# Antibody Replacements Around a Strand Tyrosine of Ketohydroxyglutarate Aldolase

The most distinctive residue of this site is a tyrosine near the end of the target's chain, on a strand that an antibody can line up against. The target is ketohydroxyglutarate aldolase, and the sequence shown may be only one domain of it. The binder is an antibody Fv, a heavy and a light variable domain, with each chain numbered sequentially from its first residue.

Target sequence: MISDRIERSPGEKIRVIISIREGVALDDVRDELTRMGLGIENMIPGPIQVITGSVSVKDISRLADVRDVEKIEYDGMVYAL

Starting design: VH: QVQLVQSGAEVKKPGSSVKVSCKASGGSFLHYIYSWVRQAPGQGLEWMGWIAPLLDTTNYAQKFQGRVIITADESSNTAYMELNSLKSEDTAVYYCAKNSEKLTITKRGIRLRELDIWGQGTMVTVSS VL: DIVLTQTPLSLPVSLGDQASISCRSSQSLLDSDGDTYLHWYLQKPGQSPKLLIYKASNRYSGVPDRFSGSGSGTDFTLKISRVEAEDLGVYFCSQSVESTSRTFGAGTKLELK

Folding the sequences together gives this model.
């Protein structure tokens, strides 16, 4: 029978859209997210604040633990060259 | 649009196990959360658990904890539900169904949404 | 677990009647995101369940506007303004408020008198 589970490749990354609590300085949150493994692509300030980027699958839950992060949405795979 | 096609009907003896497959096509298997729901003859719907294949994360209804194993195989775009130690009351149609929304994580955990696409169901009959 | 109680369990109708189905939850289904995670499914004879209404009042794609959902907190209603033959079957409410549990009501069978 075909395997029931396939482990993710080391270094495999996904693109995410991260919603940030209103009124929080994006630079401070960006620095914390980067420390947790996020590769920043864009920061969008305003009443609806968003940081986008890439992260390894194993690190995605750590991003959710950042205080000012409200949600994390999957936005696609990033394929290695 | 995503389609879910399940494996065929099974007849099992008490004490045995069954493993039902749910193949996703027409969409991105990794993006979604898949639930298993069963329906005994003439009865209502009973949720069994879910899997988020991207995160290799599962959650099981307490009633089935210890008897159910939900897995996924990314290479075949297939989710599986295995139910062990079968009893006659496990006779039911077993459905897989998909969360309507892509995987979303909040501080409260993985967000569950409505089930927008359902498989055709797999009848499992447990008889002595 | 959150318990969903549907009434009535059986609803006999004539074609063209208005039908109303109730779902009551043991806990509020309002999430902190402001949405209410109560959904309605229809299971026609011999078929898989199909999504009708999501988040209390939103019609799923392709669902006729004679179907409407309403309610908040713990009390919810599905209405069918004019029952048609293809509407016959069993209606289930369901909740998905928390990631650890999903529950269904016992179902309401909509059937001809």
């Amino acid at each position: 029978m075909i395997s029931d589970r396939i482990e993710r490749s080391p270094g495999e990354k996904i693109r995410v859209i991260i919603s940030i609590r209103e009124g929080v300085a994006l630079d401070d949150v960006r620095d914390e997210l980067t420390r947790m493994g996020l590769g920043i692509e864009n920061m969008i300030p305003g009443p609806i604040q968003v940081i986008t980027g890439s992260v390894s699958v194993k690190d995605i839950s750590r991003l959710a633990d950042v205080r000012d992060v409200e949600k994390i949405e999957y936005d696609g795979m990033v394929y290695a060259l | 649009q995503v389609q879910l096609v399940q494996s065929g009907a099974e007849v099992k003896k008490p004490g045995s196990s069954v493993k039902v497959s749910c193949k996703a096509s027409g969409g991105s298997f990794l993006h979604y959360i898949y639930s298993w729901v069963r329906q005994a003859p003439g009865q209502g719907l009973e949720w069994m658990g879910w899997i988020a294949p991207l995160l290799d994360t599962t959650n099981y209804a307490q009633k089935f904890q210890g008897r159910v194993i939900i897995t996924a195989d990314e290479s075949s775009n297939t989710a599986y539900m295995e139910l062990n130690s079968l009893k006659s009351e496990d006779t039911a149609v077993y459905y897989c169904a998909k969360n309507s929304e892509k995987l979303t994580i909040t501080k409260r955990g993985i967000r569950l949404r409505e089930l927008d696409i359902w498989g055709q169901g797999t009848m499992v009959t447990v008889s002595s | 677990d959150i318990v969903l109680t549907q009434t009535p369990l059986s609803l006999p109708v004539s074609l063209g009647d208005q039908a109303s189905i109730s779902c009551r939850s043991s806990q509020s289904l309002l999430d902190s995101d402001g949405d209410t995670y109560l959904h309605w499914y229809l299971q026609k004879p011999g078929q898989s369940p199909k999504l009708l209404i999501y988040k209390a009042s939103n019609r799923y794609s392709g669902v006729p506007d004679r179907f409407s959902g309403s309610g908040s907190g713990t009390d919810f209603t599905l209405k069918i303004s004019r029952v048609e033959a293809e509407d016959l079957g069993v209606y289930f409410c369901s909740q998905s408020v928390e990631s650890t549990s999903r529950t269904f009501g016992a179902g309401t069978k909509l059937e001809l008198k």

Structures and outcomes alike are computed, not measured: each effect on binding is read from a predicted model of the complex, and whether any of these antibodies really binds is unknown.

The tyrosine is target Y74. Its strand also carries V69, E70, K71, I72 and E73, with I14 on another strand. A helix adds the hydrophobic residues V57 and I60 and ends near A64, and a loop with V66 and R67 leads back to the strand. The site is therefore greasy in the middle and charged around it, with R5 and R8 further out.

In the starting model, the heavy chain makes all the listed contacts. In CDR-H1, H31 hydrogen-bonds to Y74 and lies against it, while L30 touches M77. In CDR-H2, L54 rests on R8, I14 and Y74, and D56 forms a salt bridge with R5. CDR-H3 runs along the strand: the backbones of L103 and I105 hydrogen-bond to those of Y74 and I72, T104 sits on K71, and the side chain of K107 hydrogen-bonds to the backbone of A64, V66, R67 and V69. Each mutant below changes one residue of the best design so far.

1. The first mutant carries heavy L30Y, in CDR-H1. It is likely about on par with the best design so far, which keeps L30. The leucine touches target M77; the tyrosine still does, and reaches R8 as well. Two close approaches of like charge, heavy E101 to E73 and heavy R111 to K71, also disappear from the model. None of this moves the prediction noticeably, perhaps because both side chains are large enough to cover M77 and the added contact with R8 is worth little.

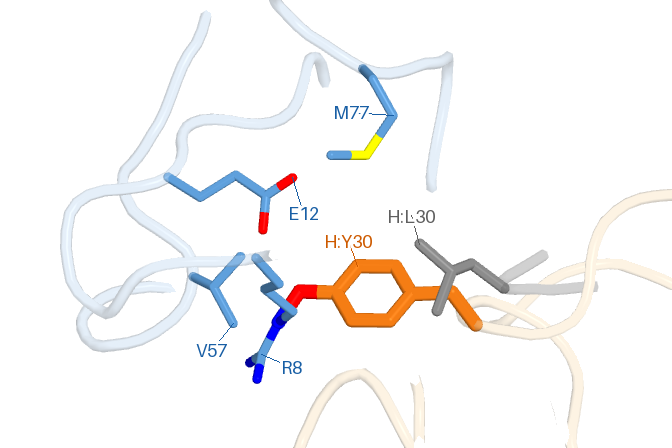
Heavy L30Y near target R8, E12, V57 and M77, with the old side chain in gray, the new one in orange and the target's residues in blue. Each close-up shows one of several predicted models, with close polar atoms joined by dashes; the text follows the consensus of the predictions, so the two can differ.

2. The next replacement is heavy K107L, late in CDR-H3. The predicted change in binding is a large decrease, and K107 stays. The lysine's side chain hydrogen-bonds to the backbone of target A64, V66, R67 and V69 and also lies against R67. The leucine cannot be placed with confidence. The likely reason is polarity: leucine has no group that can hydrogen-bond to this stretch of exposed backbone.

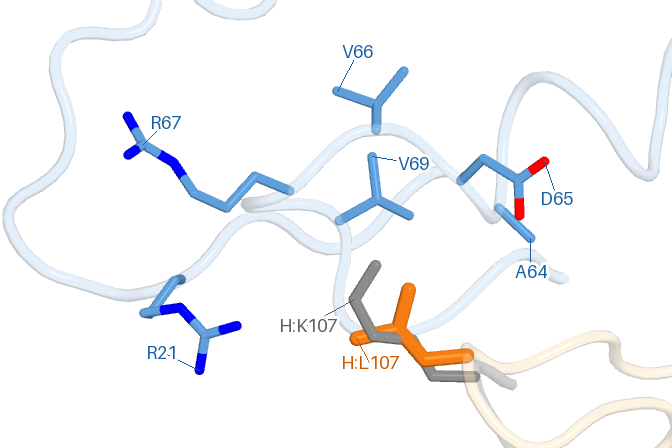
Heavy K107L beside target R21, A64, D65, V66, R67 and V69.

3. Heavy T104S trims a side chain in the middle of CDR-H3. This mutant is predicted to stick to the target less well than the best design so far, so T104 is retained. The threonine rests on target K71, whereas the model gives the serine no reliable position. Serine keeps the hydroxyl but lacks threonine's methyl group, so the loss probably reflects reduced contact with K71.

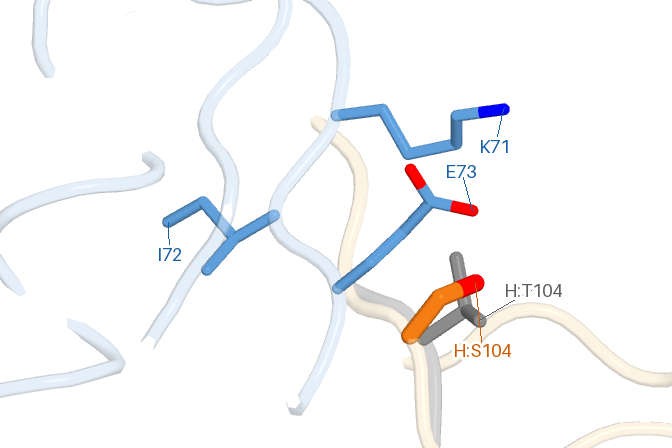
Heavy T104S beside target K71, I72 and E73.

4. Heavy L103I, also in CDR-H3, exchanges one hydrophobic residue for another of the same size. It probably impairs binding, and L103 remains in place. The leucine's listed contact is a hydrogen bond between its backbone and that of target Y74; the isoleucine has no dependable placement. The two side chains differ only in shape, and the contacts do not explain why that should matter.

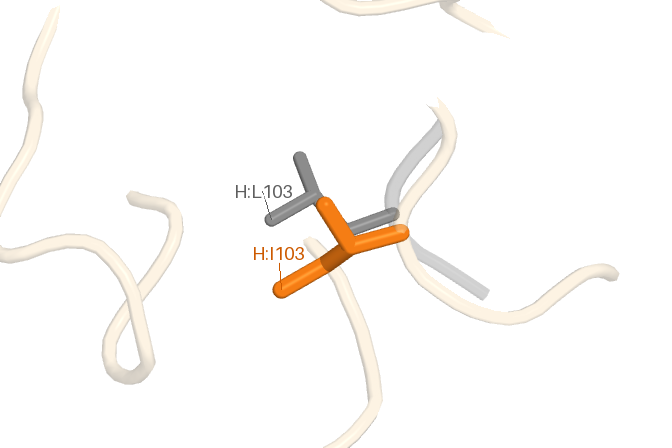
Heavy L103I, with no target residue close enough to be drawn.

5. Heavy E101D shortens an acidic side chain near the start of CDR-H3. The predicted affinity roughly equals that of the best design so far, and E101 is kept. The glutamate lies close to target E73, a pairing of like charges; the shorter aspartate has no steady contact with the target. The nearness of heavy R111 to K71 is lost too. Easing a mild repulsion might be expected to help, but here the effect is apparently too small to show.

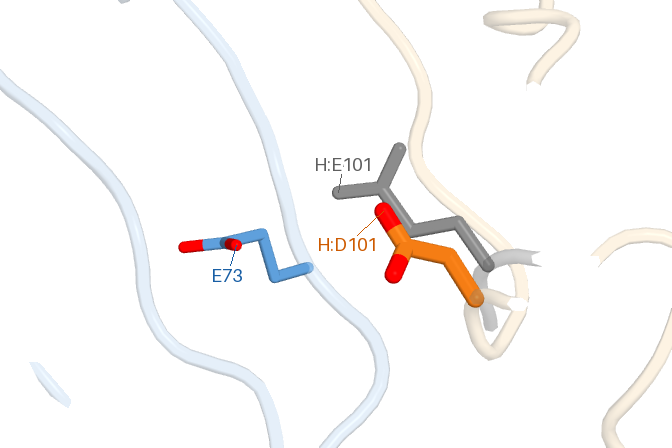
Heavy E101D near target E73.

6. Light Y60A removes a large aromatic side chain from CDR-L2. The mutant is likely on par with the best design so far, which retains Y60. Neither the tyrosine nor the alanine has a steady contact with the target. The simplest inference is that this position lies outside the working interface, so its side chain matters little to binding.

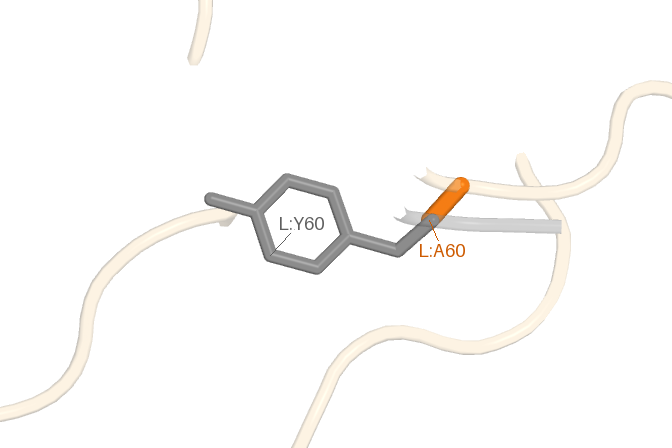
Light Y60A, with no target residue close enough to be drawn.

7. Heavy L103F returns to the CDR-H3 position that faces Y74. The predicted change in binding is an increase, and F103 is carried forward. Where the leucine was listed only for its backbone hydrogen bond to target Y74, the phenylalanine lays its side chain against that tyrosine. Nearby, heavy K102 also comes to rest on Y74, heavy L54 gains V57, and heavy E101 is no longer close to E73. A flat aromatic ring probably suits an aromatic partner better than either leucine or isoleucine does.

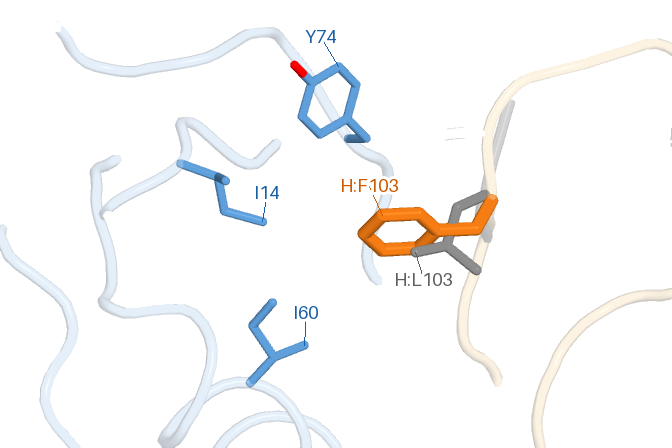
Heavy L103F near target I14, I60 and Y74.

8. Heavy T104R puts a long, positively charged side chain over K71. This mutant is predicted to stick far less well than the best design so far, and T104 stays. The threonine's contact with target K71 gives way to an arginine that the model cannot place confidently. Repulsion between two positive charges is the likely cause, with the extra bulk perhaps adding to it.

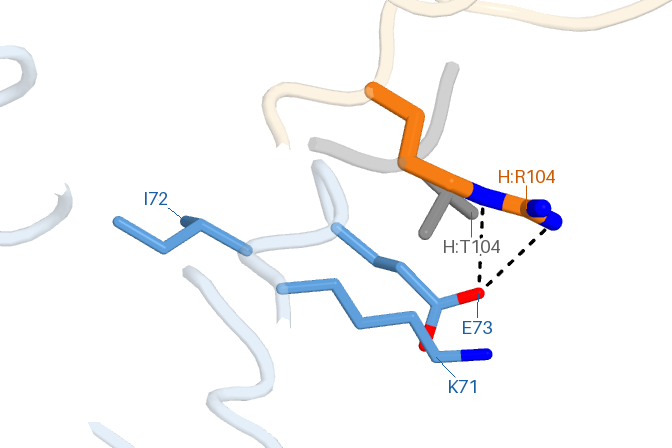
Heavy T104R beside target K71, I72 and E73.

9. Heavy L54H changes the hydrophobic tip of CDR-H2. It probably impairs binding, and L54 is kept. The leucine lies against target I14, V57 and Y74; the histidine keeps only a slight touch on V57. Heavy F103 partly compensates, reaching I14 and I60 and regaining a backbone hydrogen bond with Y74, but heavy T104 loses K71. Histidine is more polar than leucine, which probably makes it a poorer match for this greasy patch.

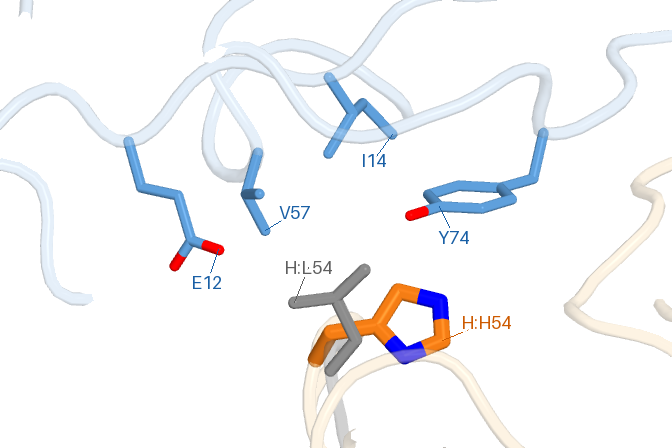
Heavy L54H near target E12, I14, V57 and Y74.

10. Heavy K107H tries a different polar residue in place of the lysine. Its predicted affinity trails that of the best design so far by a wide margin, so K107 remains. The lysine's side chain hydrogen-bonds to the backbone of target A64 and V66 and lies against R67. The histidine manages only a marginal contact with V69. It can form hydrogen bonds, but it is shorter than lysine and probably does not reach the same partners.

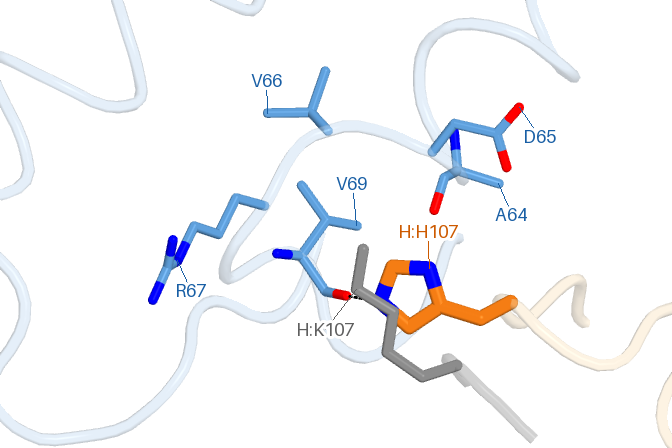
Heavy K107H beside target A64, D65, V66, R67 and V69.

11. Heavy I105N sets a polar amide in the middle of CDR-H3. The mutant is likely much looser than the best design so far, and I105 is retained. The isoleucine's backbone hydrogen-bonds to that of target I72, and in the starting model its side chain also rests on I60. The asparagine has no trustworthy position. A polar side chain is probably unwelcome so near the hydrophobic helix.

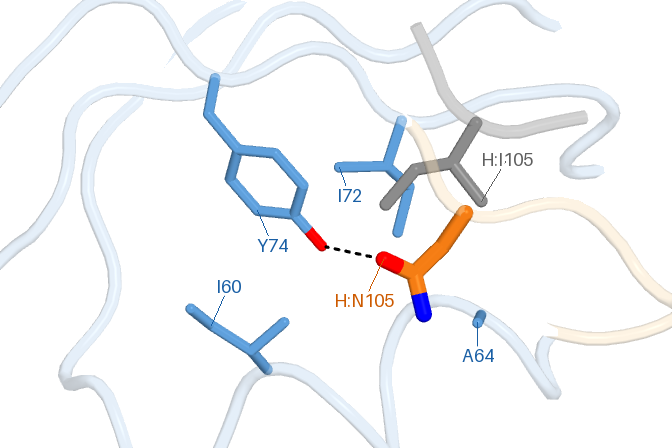
Heavy I105N near target I60, A64, I72 and Y74.

12. Heavy T104L offers K71 a larger, wholly hydrophobic side chain. The predicted change in binding is a large decrease, and T104 holds its place. On paper the leucine gains, touching target E73 as well as K71, but the whole pose shifts. Leucine is bulkier than threonine and has no hydroxyl, so it probably fits poorly between charged neighbors.

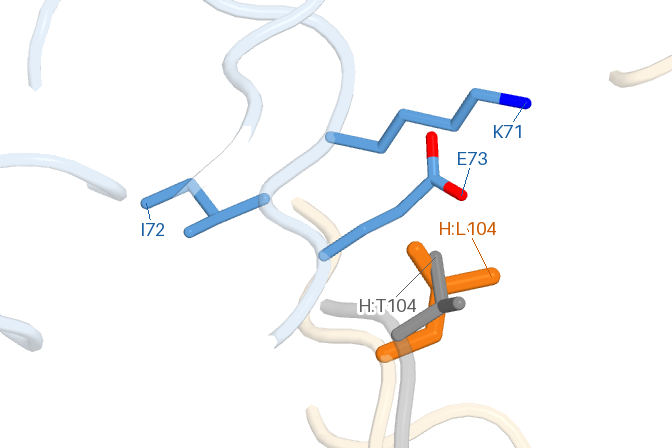
Heavy T104L beside target K71, I72 and E73.

13. Heavy H31W brings the largest natural side chain to CDR-H1. The mutant is predicted to stick far less well than the best design so far, which keeps H31. The histidine hydrogen-bonds to target Y74 and lies against it. The tryptophan touches I14, Y74 and M77, and heavy F103 gains I14. More contacts accompany a much poorer prediction, so the contacts do not explain it; excess bulk is a plausible cause.

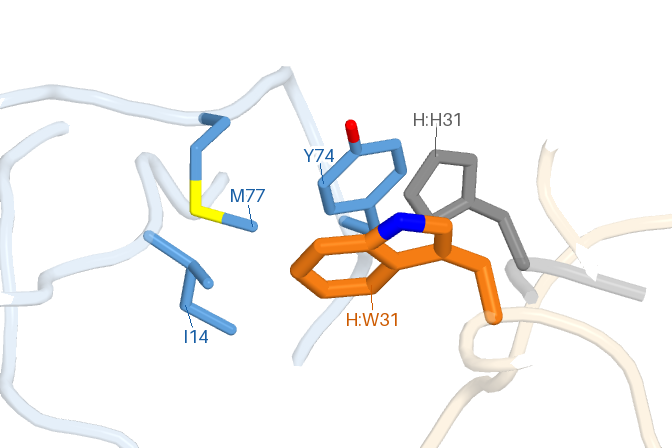
Heavy H31W near target I14, Y74 and M77.

14. Heavy T106N enlarges a polar side chain in CDR-H3. It probably impairs binding, and T106 is kept. Threonine and asparagine alike make only slight contact with target E70 and K71, so the contacts offer no explanation for the loss.

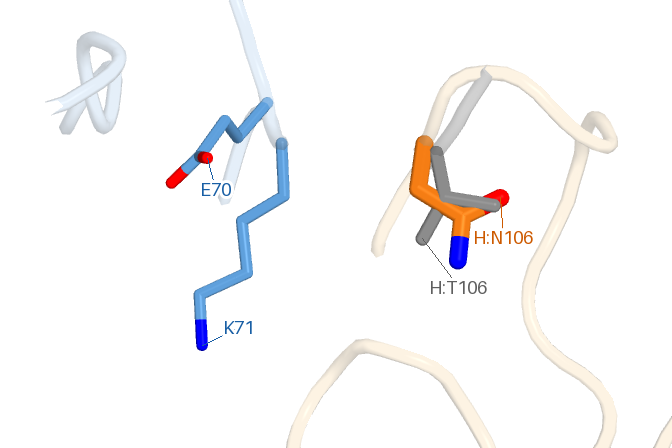
Heavy T106N near target E70 and K71.

15. Heavy H31V places a small hydrophobic side chain in CDR-H1. Its predicted affinity exceeds that of the best design so far, and V31 is carried forward. The histidine's hydrogen bond to target Y74 is lost, but the valine still lies against the tyrosine. A compact, nonpolar side chain probably suits this spot better than a polar one or a very bulky one.

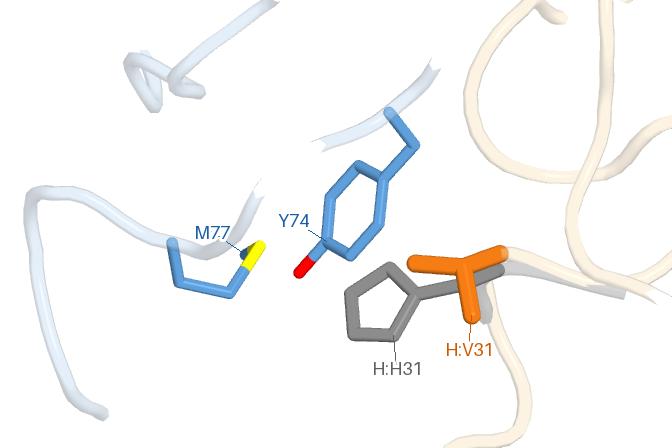
Heavy H31V near target Y74 and M77.

The overall best is thus the starting antibody with two replacements, heavy L103F and heavy H31V. It is predicted to bind far better than the start, although the model of its interface is only moderately confident.

Final design: VH: QVQLVQSGAEVKKPGSSVKVSCKASGGSFLVYIYSWVRQAPGQGLEWMGWIAPLLDTTNYAQKFQGRVIITADESSNTAYMELNSLKSEDTAVYYCAKNSEKFTITKRGIRLRELDIWGQGTMVTVSS VL: DIVLTQTPLSLPVSLGDQASISCRSSQSLLDSDGDTYLHWYLQKPGQSPKLLIYKASNRYSGVPDRFSGSGSGTDFTLKISRVEAEDLGVYFCSQSVESTSRTFGAGTKLELK

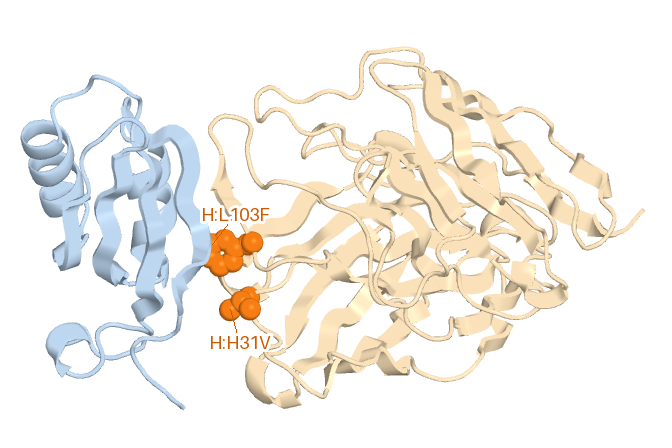
The whole final complex, with the target in pale blue, the binder in pale orange and the side chains that differ from the start as orange spheres.

What this target wants, as far as the predictions go, is a heavy chain that covers Y74 with hydrophobic side chains and follows its strand with CDR-H3. At heavy 103 they favor an aromatic ring over leucine or isoleucine. At heavy 31 they favor small and nonpolar over histidine, and strongly disfavor tryptophan. Heavy L54 should stay hydrophobic to cover I14, V57 and Y74.

Further along CDR-H3, heavy 107 calls for lysine, whose side chain hydrogen-bonds to the backbone around V66; leucine and histidine both fail badly in the models. Heavy 105 favors isoleucine over asparagine. Heavy 104, over K71, favors threonine: serine is predicted to be worse, and arginine and leucine much worse. Heavy T106 is also best left alone, for reasons the contacts do not show. The single changes tried at heavy 30, heavy 101 and light 60 make little predicted difference.

The things to avoid are added positive charge beside K71, polar groups facing the hydrophobic patch, and bulk added for the sake of more contacts: both H31W and T104L touch more of the target, yet are predicted to bind far worse.